Swaps in a nanobody against a Streptomyces response regulator

The target was a two-component system response regulator from Streptomyces: MVIRGTTERLTCPFRHAGKDPAAEVAKVNLLTAREKEVLLHLGTGAGNRELAGKLGIAERTVKAHIQRIVMKLDQSTRLEAAVLSVLAHNLLCADPECRPCNTPGAQHQRAGVALS

The starting nanobody, numbered sequentially along its chain, was: QVQLVESGGGLVRTGGSLRLSCAASGSISDQSMWKWYRQAPGLQREWIATILNEENKAYASSVEGRFTGSRENEETVYLYLNNLEPEDTAVYYCEVKLFPTGAPYWGQGTQVTVSS

The predicted pose of the binder on its target:
């Protein structure tokens, strides 16, 4: 970040670290259908007890799913996976009533650039 | 201890194809996650593919549709590089991680050079 009147050495933390959030989204394809369901709920900030209730499974099973998800996504923490869940929402959500997926002018295609 | 050896690199013209292989010294369980990275001179290492099995694979957008990974057996993974471009010039590395929390094993790399 450049501060007015001085040269700032701050750069985008993602670019500096060589990270591309879009590349991390591609890794969602490594997940099973059940893991994708767990990941979708992680993005809401739900705890293990809440997830277990929603999914009808034991908390220990939820923890096991989260551990595998975090590893498959090359993340270090549950928090990072939850952030990725939000970024990858369009790949995870199948709800036809979901506002982000149903916003008319925001249909996710390449029409404005590719005109294909 | 597992050692990984990449091979199959070489010099190829634009539009050409190569098959890279990554072979492990010893048996690695089917509870493993195999990844390919590449590093061009002066750039940070870039993730390009992850192979869990024949049904669960993920690719970086830069190689999607051109590169295909396949797991030959418990000890060997391939990366098929098609329609190569000069920008694909890099040292290609494989990595394997064991579930649930194994430390990664890395190979020493194989050079791919794509000429105009």
């Amino acid at each position: 970040m450049v501060i007015r009147g001085t040269t700032e050495r701050l750069t985008c933390p993602f670019r500096h670290a060589g990270k591309d959030p879009a590349a991390e989204v591609a890794k969602v394809n490594l997940l099973t259908a059940r893991e994708k369901e767990v990941l979708l709920h992680l993005g809401t900030g739900a705890g293990n007890r809440e997830l277990a209730g929603k999914l009808g499974i034991a908390e220990r099973t939820v923890k096991a799913h989260i551990q595998r998800i975090v590893m498959k996504l090359d993340q270090s923490t549950r928090l990072e996976a939850a952030v990725l869940s939000v970024l990858a929402h369009n790949l995870l959500c199948a709800d036809p009533e979901c506002r982000p997926c149903n916003t008319p002018g925001a249909q996710h295609q390449r029409a404005g650039v590719a005109l294909s | 201890q597992v050692q990984l050896v990449e091979s199959g690199g070489g010099l190829v013209r634009t539009g050409g194809s190569l098959r890279l292989s990554c072979a492990a010294s010893g048996s690695i369980s089917d509870q493993s996650m195999w990844k390919w990275y590449r590093q061009a001179p002066g750039l940070q290492r870039e993730w390009i593919a992850t192979i869990l099995n024949e049904e669960n694979k993920a690719y970086a957008s830069s190689v999607e549709g051109r590169f295909t990974g396949s797991r030959e057996n418990e000890e060997t993974v391939y990366l098929y590089l098609n329609n190569l471009e000069p920008e694909d010039t890099a040292v290609y590395y494989c990595e394997v991680k064991l579930f649930p929390t194994g430390a990664p094993y890395w190979g020493q790399g194989t050079q791919v050079t794509v000429s105009s």

All structures and binding outcomes here came from computer prediction, and none was measured in an experiment.

Round 1 swapped the binder's Leu52 to Asp in CDR2 and Pro100 to Trp in CDR3. Predicted summary: a neutral change, leaving the starting design as the template. Leu52 had rested against the target's Leu30 and Lys72. Asp still reached Leu30 and formed a salt bridge with Lys72, perhaps trading nonpolar contact for charge pairing. Trp100, like the proline, only grazed the target.

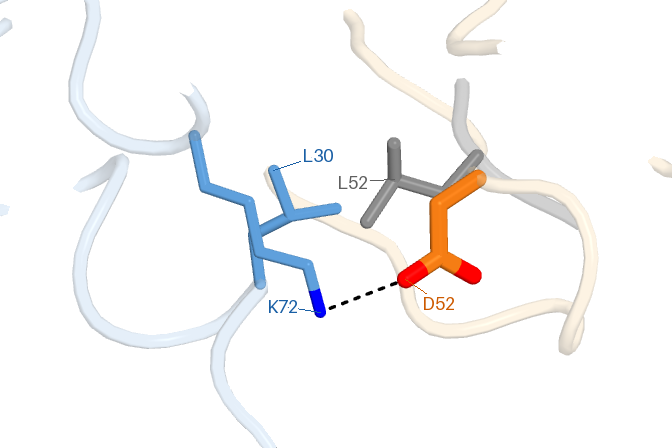
Leu52 to Asp near the target's Leu30 and Lys72, with the old side chain gray, the new one orange and target residues blue. Throughout, dashed lines are the polar contacts of just the one model drawn; only those that persist from model to model count as bonds in the text.

Round 2 swapped Trp34 to Phe in CDR1. Against the template, the variant was predicted to bind tighter, and it became the new template. Neither ring touched the target consistently, and the binder's Phe99 lost its contact with the target's Lys72, so the contacts did not explain the gain.

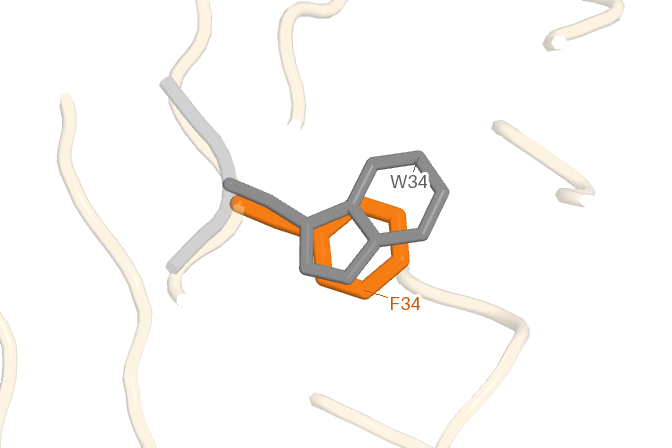
Trp34 to Phe, with no target residue near enough to draw.

Round 3 swapped Lys35 to Glu in CDR1 and Tyr59 to His in CDR2. The effect on computed binding was a large reduction, and both were dropped. Lys35 had formed a salt bridge with Asp74, in a target loop. Glu paired with the target's Lys27 instead, but put a negative charge beside Asp74, a likely source of repulsion. Position 59 only brushed the target's Ala26 with either side chain.

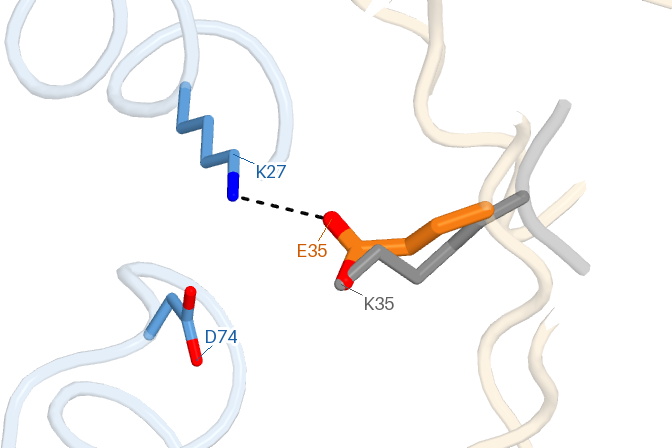
Lys35 to Glu, with the target's Lys27 and Asp74.

Round 4 swapped Asn56 to Met in CDR2. In summary, the prediction was neutral, and Asn stayed. Met kept the contact with the target's Leu30 and extended to its Thr32, while the binder's Ala58 gained contact with the target's Lys27. The flexible side chain seemed to fit, but the added contact brought no evident benefit.

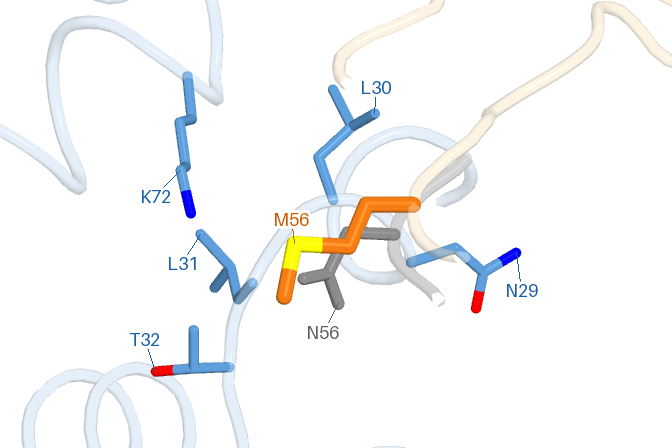
Asn56 to Met, with target residues including Leu30 and Thr32.

Round 5 swapped Thr50 to Ser and Leu52 to Ile, both in CDR2. This variant was expected to bind tighter than the template and replaced it. Ser50 kept the contact with the target's Leu30. Leu52 had only skimmed the target in this template, whereas Ile sat against Leu30 and Lys72. The binder's Met33 also reached Leu30, and its Lys97 gained a hydrogen bond to the backbone of the target's Met71, though Phe99 lost contact with that residue. The pair may have seated the binder more snugly, but neither swap was tested alone.

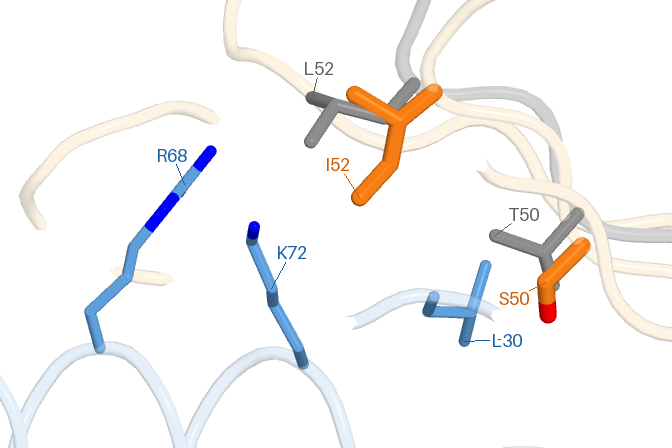
Leu52 to Ile and Thr50 to Ser, with the target's Leu30, Arg68 and Lys72.

Round 6 swapped Phe99 to Asp in CDR3. The effect on predicted binding was a reduction, so Phe stayed. The ring had lain against Arg68 on a target helix. Asp formed no salt bridge with that arginine and only grazed the target's Met71. Despite new contacts elsewhere, the binder's Gln31 lost a hydrogen bond to Arg68, and its Lys97 lost its bonds to Met71 and Asp74. A broad ring apparently suited this spot better than an opposite charge.

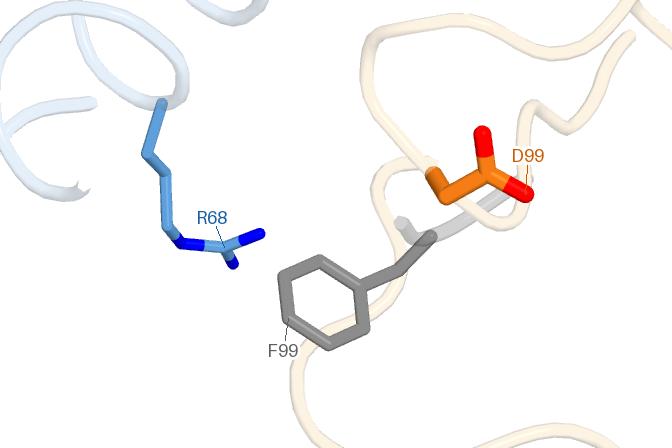
Phe99 to Asp, with the target's Arg68.

Round 7 swapped Asn56 to Trp and Tyr59 to Val, both in CDR2. Computed summary: a large setback, and neither was kept. Asn56 had touched the target's Leu30 and hydrogen-bonded to the backbone of its Leu31, while Tyr59 was peripheral. The variant could not be placed reliably on the target, so its contacts were unknown. A rigid, bulky Trp may not have fitted where Met had, though Val59 could also have contributed.

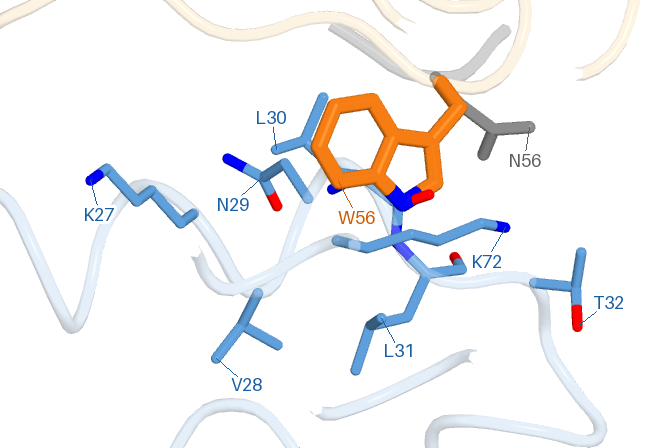
Asn56 to Trp laid onto the template's pose, with target residues including Leu30, Leu31 and Thr32.

Round 8 swapped Phe99 to Tyr in CDR3. Variant and template were predicted to bind about equally, and Phe was retained. Tyr lay against the target's Arg68 as Phe had, although the binder's Gln31 lost a hydrogen bond to it. Keeping a ring of similar size seemed sufficient, with no evident gain from the hydroxyl.

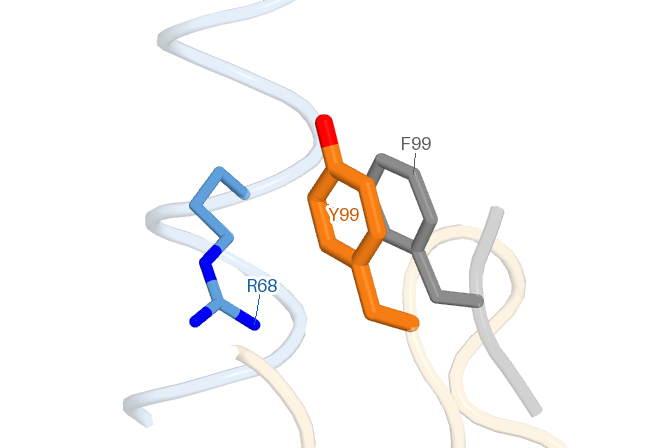
Phe99 to Tyr, with the target's Arg68.

Round 9 swapped Gln31 to Glu in CDR1 and Pro100 to Ser in CDR3. The effect on modelled binding was an improvement, and both entered the template. Gln31 had hydrogen-bonded to the target's Arg68, and the similarly shaped but negative Glu formed a salt bridge with it. Position 100 made no lasting contact before or after. The binder's Phe99 regained the target's Met71 and Lys72, and its Lys35 settled against Asp74. The salt bridge was a plausible cause, but so was freeing CDR3 from a rigid proline.

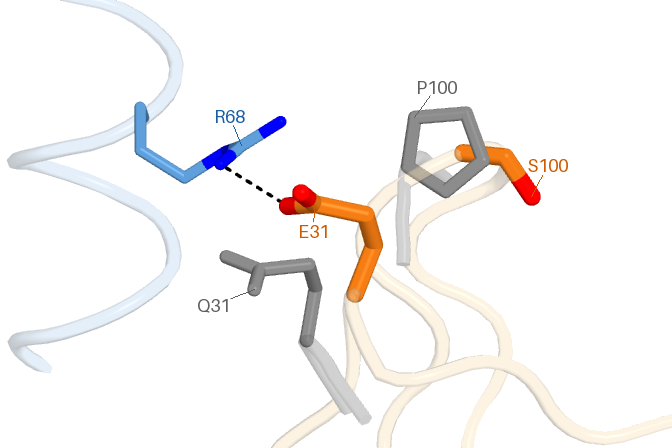
Gln31 to Glu and Pro100 to Ser, with the target's Arg68.

Round 10 swapped Asn56 to Val in CDR2 and Lys97 to Phe in CDR3. Predicted summary: a setback, and the template stood. Val still touched the target's Leu30 but could not hydrogen-bond to the Leu31 backbone. Phe97 leaned on the target's Met71, giving up the lysine's backbone hydrogen bond there and its salt bridge with Asp74. The binder's Met33 also lost Leu30. Nonpolar contact apparently did not make up for the polar bonds.

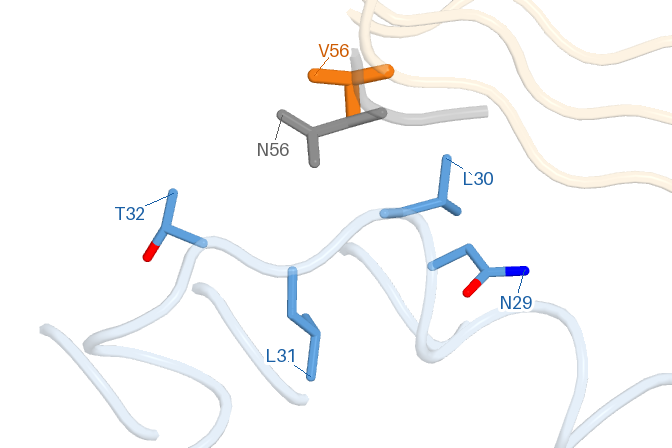
Asn56 to Val, with target residues including Leu30 and Leu31.

Round 11 swapped Phe99 to Ala in CDR3. Compared with the template, the variant was expected to bind more weakly and was set aside. Phe had spanned the target's Arg68, Met71 and Lys72, while Ala scarcely reached Arg68. The binder's Glu31 also lost its salt bridge, suggesting that the ring both covered these long side chains and helped position the arginine.

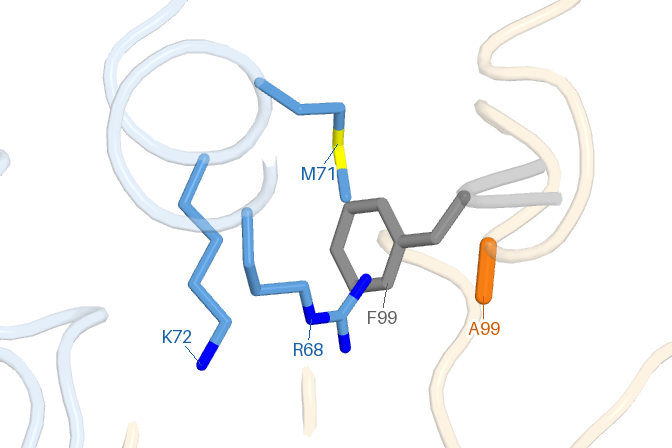
Phe99 to Ala, with the target's Arg68, Met71 and Lys72.

Round 12 swapped Ile52 to Trp in CDR2 and Gly102 to Trp in CDR3. The effect on predicted binding was a large reduction, and both were discarded. Trp52 kept the target's Lys72 but lost Leu30. Trp102 met the target's Val70 and Met71, where Gly had only brushed Met71. The binder's Asn56 and Lys97 lost their hydrogen bonds to the target backbone, and its Phe99 lost Lys72. The added bulk may have pushed the binder out of position.

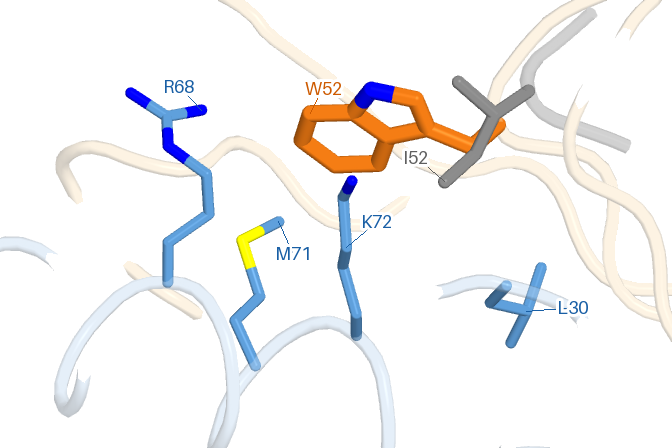
Ile52 to Trp, with the target's Leu30, Arg68, Met71 and Lys72.

Round 13 swapped Ile51 to Leu and Ile52 to Ala, both in CDR2. In summary, the prediction was a large setback, and both isoleucines stayed. Position 51 remained marginal to the interface. Ala52 lost the target's Lys72 and hardly reached Leu30, and the binder's Lys97 lost its hydrogen bond to the Met71 backbone. Ala probably left a gap, though Leu51 might also have disturbed the loop.

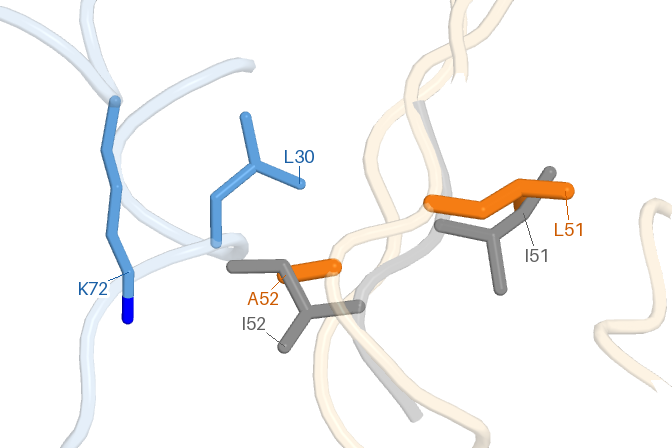
Ile52 to Ala and Ile51 to Leu, with the target's Leu30 and Lys72.

Round 14 swapped Ile52 to Leu and Ala58 to Phe, both in CDR2. The variant was predicted to bind far more weakly than the template and was dropped. Both original residues had touched the target's Leu30, and no dependable complex emerged without them. Since earlier templates had accommodated Leu52, crowding by Phe58 was the likelier explanation, though it was not tested alone.

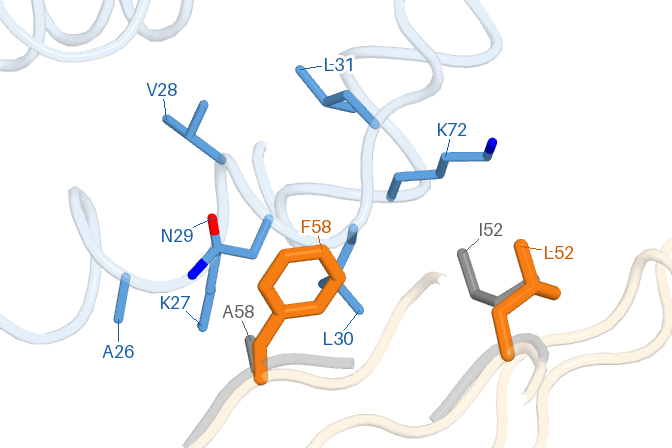
Ala58 to Phe and Ile52 to Leu laid onto the template's pose, with target residues including Lys27, Leu30 and Lys72.

Round 15 swapped Lys97 to Val and Phe99 to Trp, both in CDR3. The effect on computed binding was a large reduction, leaving the template unchanged. The variant's placement was too uncertain to read contacts from. Val could not reproduce the lysine's bonds to the target's Met71 and Asp74, and Trp may have been too large for the site Phe had occupied.

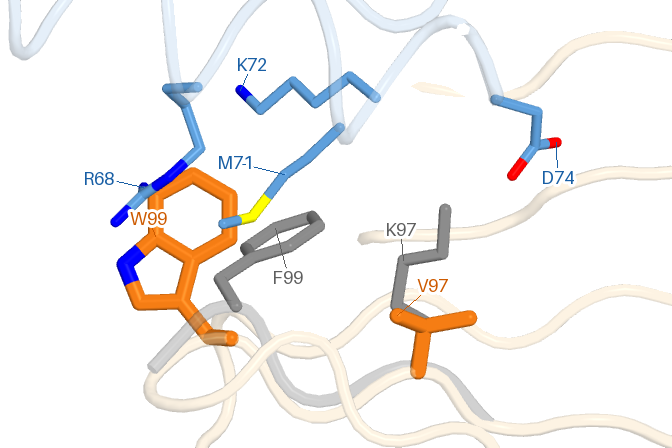
Phe99 to Trp and Lys97 to Val laid onto the template's pose, with the target's Arg68, Met71, Lys72 and Asp74.

Round 16 swapped Asn56 to Asp in CDR2. Modelled summary: a setback, so Asn stayed. Asp kept the contact with the target's Leu30 but lost the hydrogen bond to the Leu31 backbone, while the binder's framework Trp47 gained contact with the target's Ala26. Because Met had been tolerated without that bond, the cost may have come partly from placing a charge against Leu30.

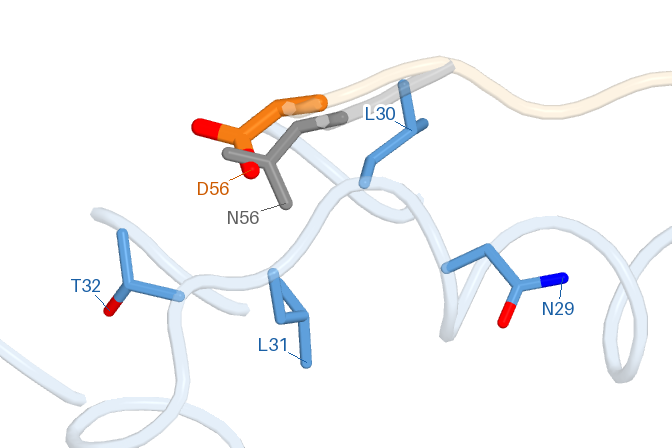
Asn56 to Asp, with target residues including Leu30 and Leu31.

Round 17 swapped Lys35 to Trp in CDR1 and Ala58 to Val in CDR2. Beside the template, this variant was expected to bind much more weakly, and it was not kept. Trp35 touched the target's Met71 and Asp74 but could form no salt bridge, and Val58 touched its Asn29 as well as Leu30. The binder's Tyr37 and Gln44 picked up contacts, while its Ser50 and Asn56 lost Leu30 and its Trp47 lost Ala23. The larger side chains seemed to have shifted the binder.

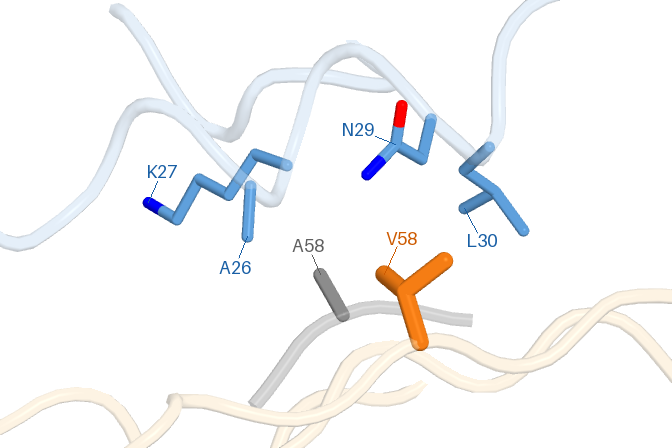
Ala58 to Val, with the target's Ala26, Lys27, Asn29 and Leu30.

Round 18 swapped Ala58 to Ser in CDR2 and Phe99 to Gln in CDR3. The effect on predicted binding was a large reduction, and neither was adopted. No trustworthy binding arrangement was found. Losing the ring had been costly before, and Ser added polarity where Ala had met the target's Leu30, so either could have contributed.

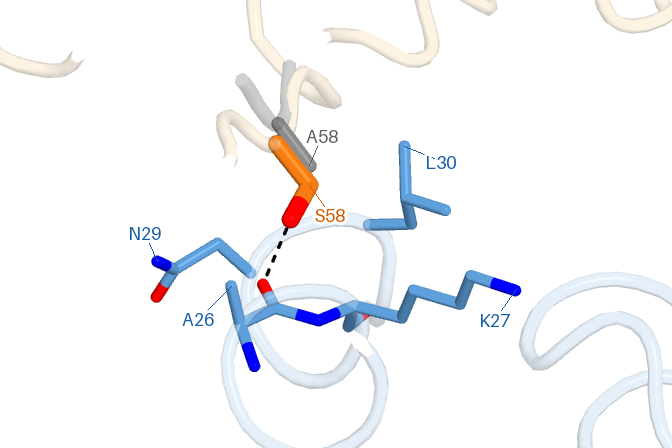
Ala58 to Ser, with the target's Ala26, Lys27, Asn29 and Leu30.

The best design was the template from round 9, carrying Gln31 to Glu, Trp34 to Phe, Thr50 to Ser, Leu52 to Ile and Pro100 to Ser. It had a confidently modelled interface and was predicted to bind far better than the start.

Its sequence was: QVQLVESGGGLVRTGGSLRLSCAASGSISDESMFKWYRQAPGLQREWIASIINEENKAYASSVEGRFTGSRENEETVYLYLNNLEPEDTAVYYCEVKLFSTGAPYWGQGTQVTVSS

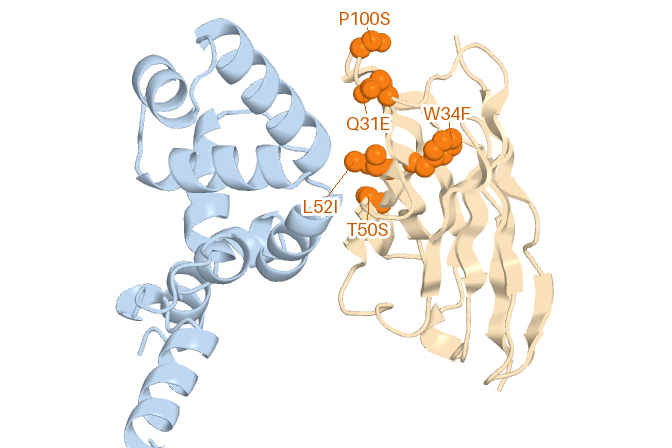
The final complex, with the target pale blue, the binder pale orange and the side chains that differ from the start as orange spheres.

The predictions favored a close fit around the target's Leu30, supplied by the binder's Met33, Ser50, Ile52, Asn56 and Ala58, with framework Trp47 against the target's Ala23 and Lys27. Position 52 did best with a medium-sized side chain, position 56 with uncharged Asn or Met, and position 58 with Ala. At binder position 99 they favored Phe, or comparably Tyr, over the target helix bearing Arg68, Met71 and Lys72. They also favored matched charges, with the binder's Glu31 facing the target's Arg68 and its Lys35 and Lys97 facing Asp74. Phe34 was preferred for reasons the contacts did not reveal.

The changes to avoid, according to the predictions, were removing the ring at 99, putting Asp at 56, replacing either lysine, adding bulk around the target's Leu30 and shrinking position 52 to Ala. The first two rested on single swaps, while the rest were inferred from pairs and were less certain.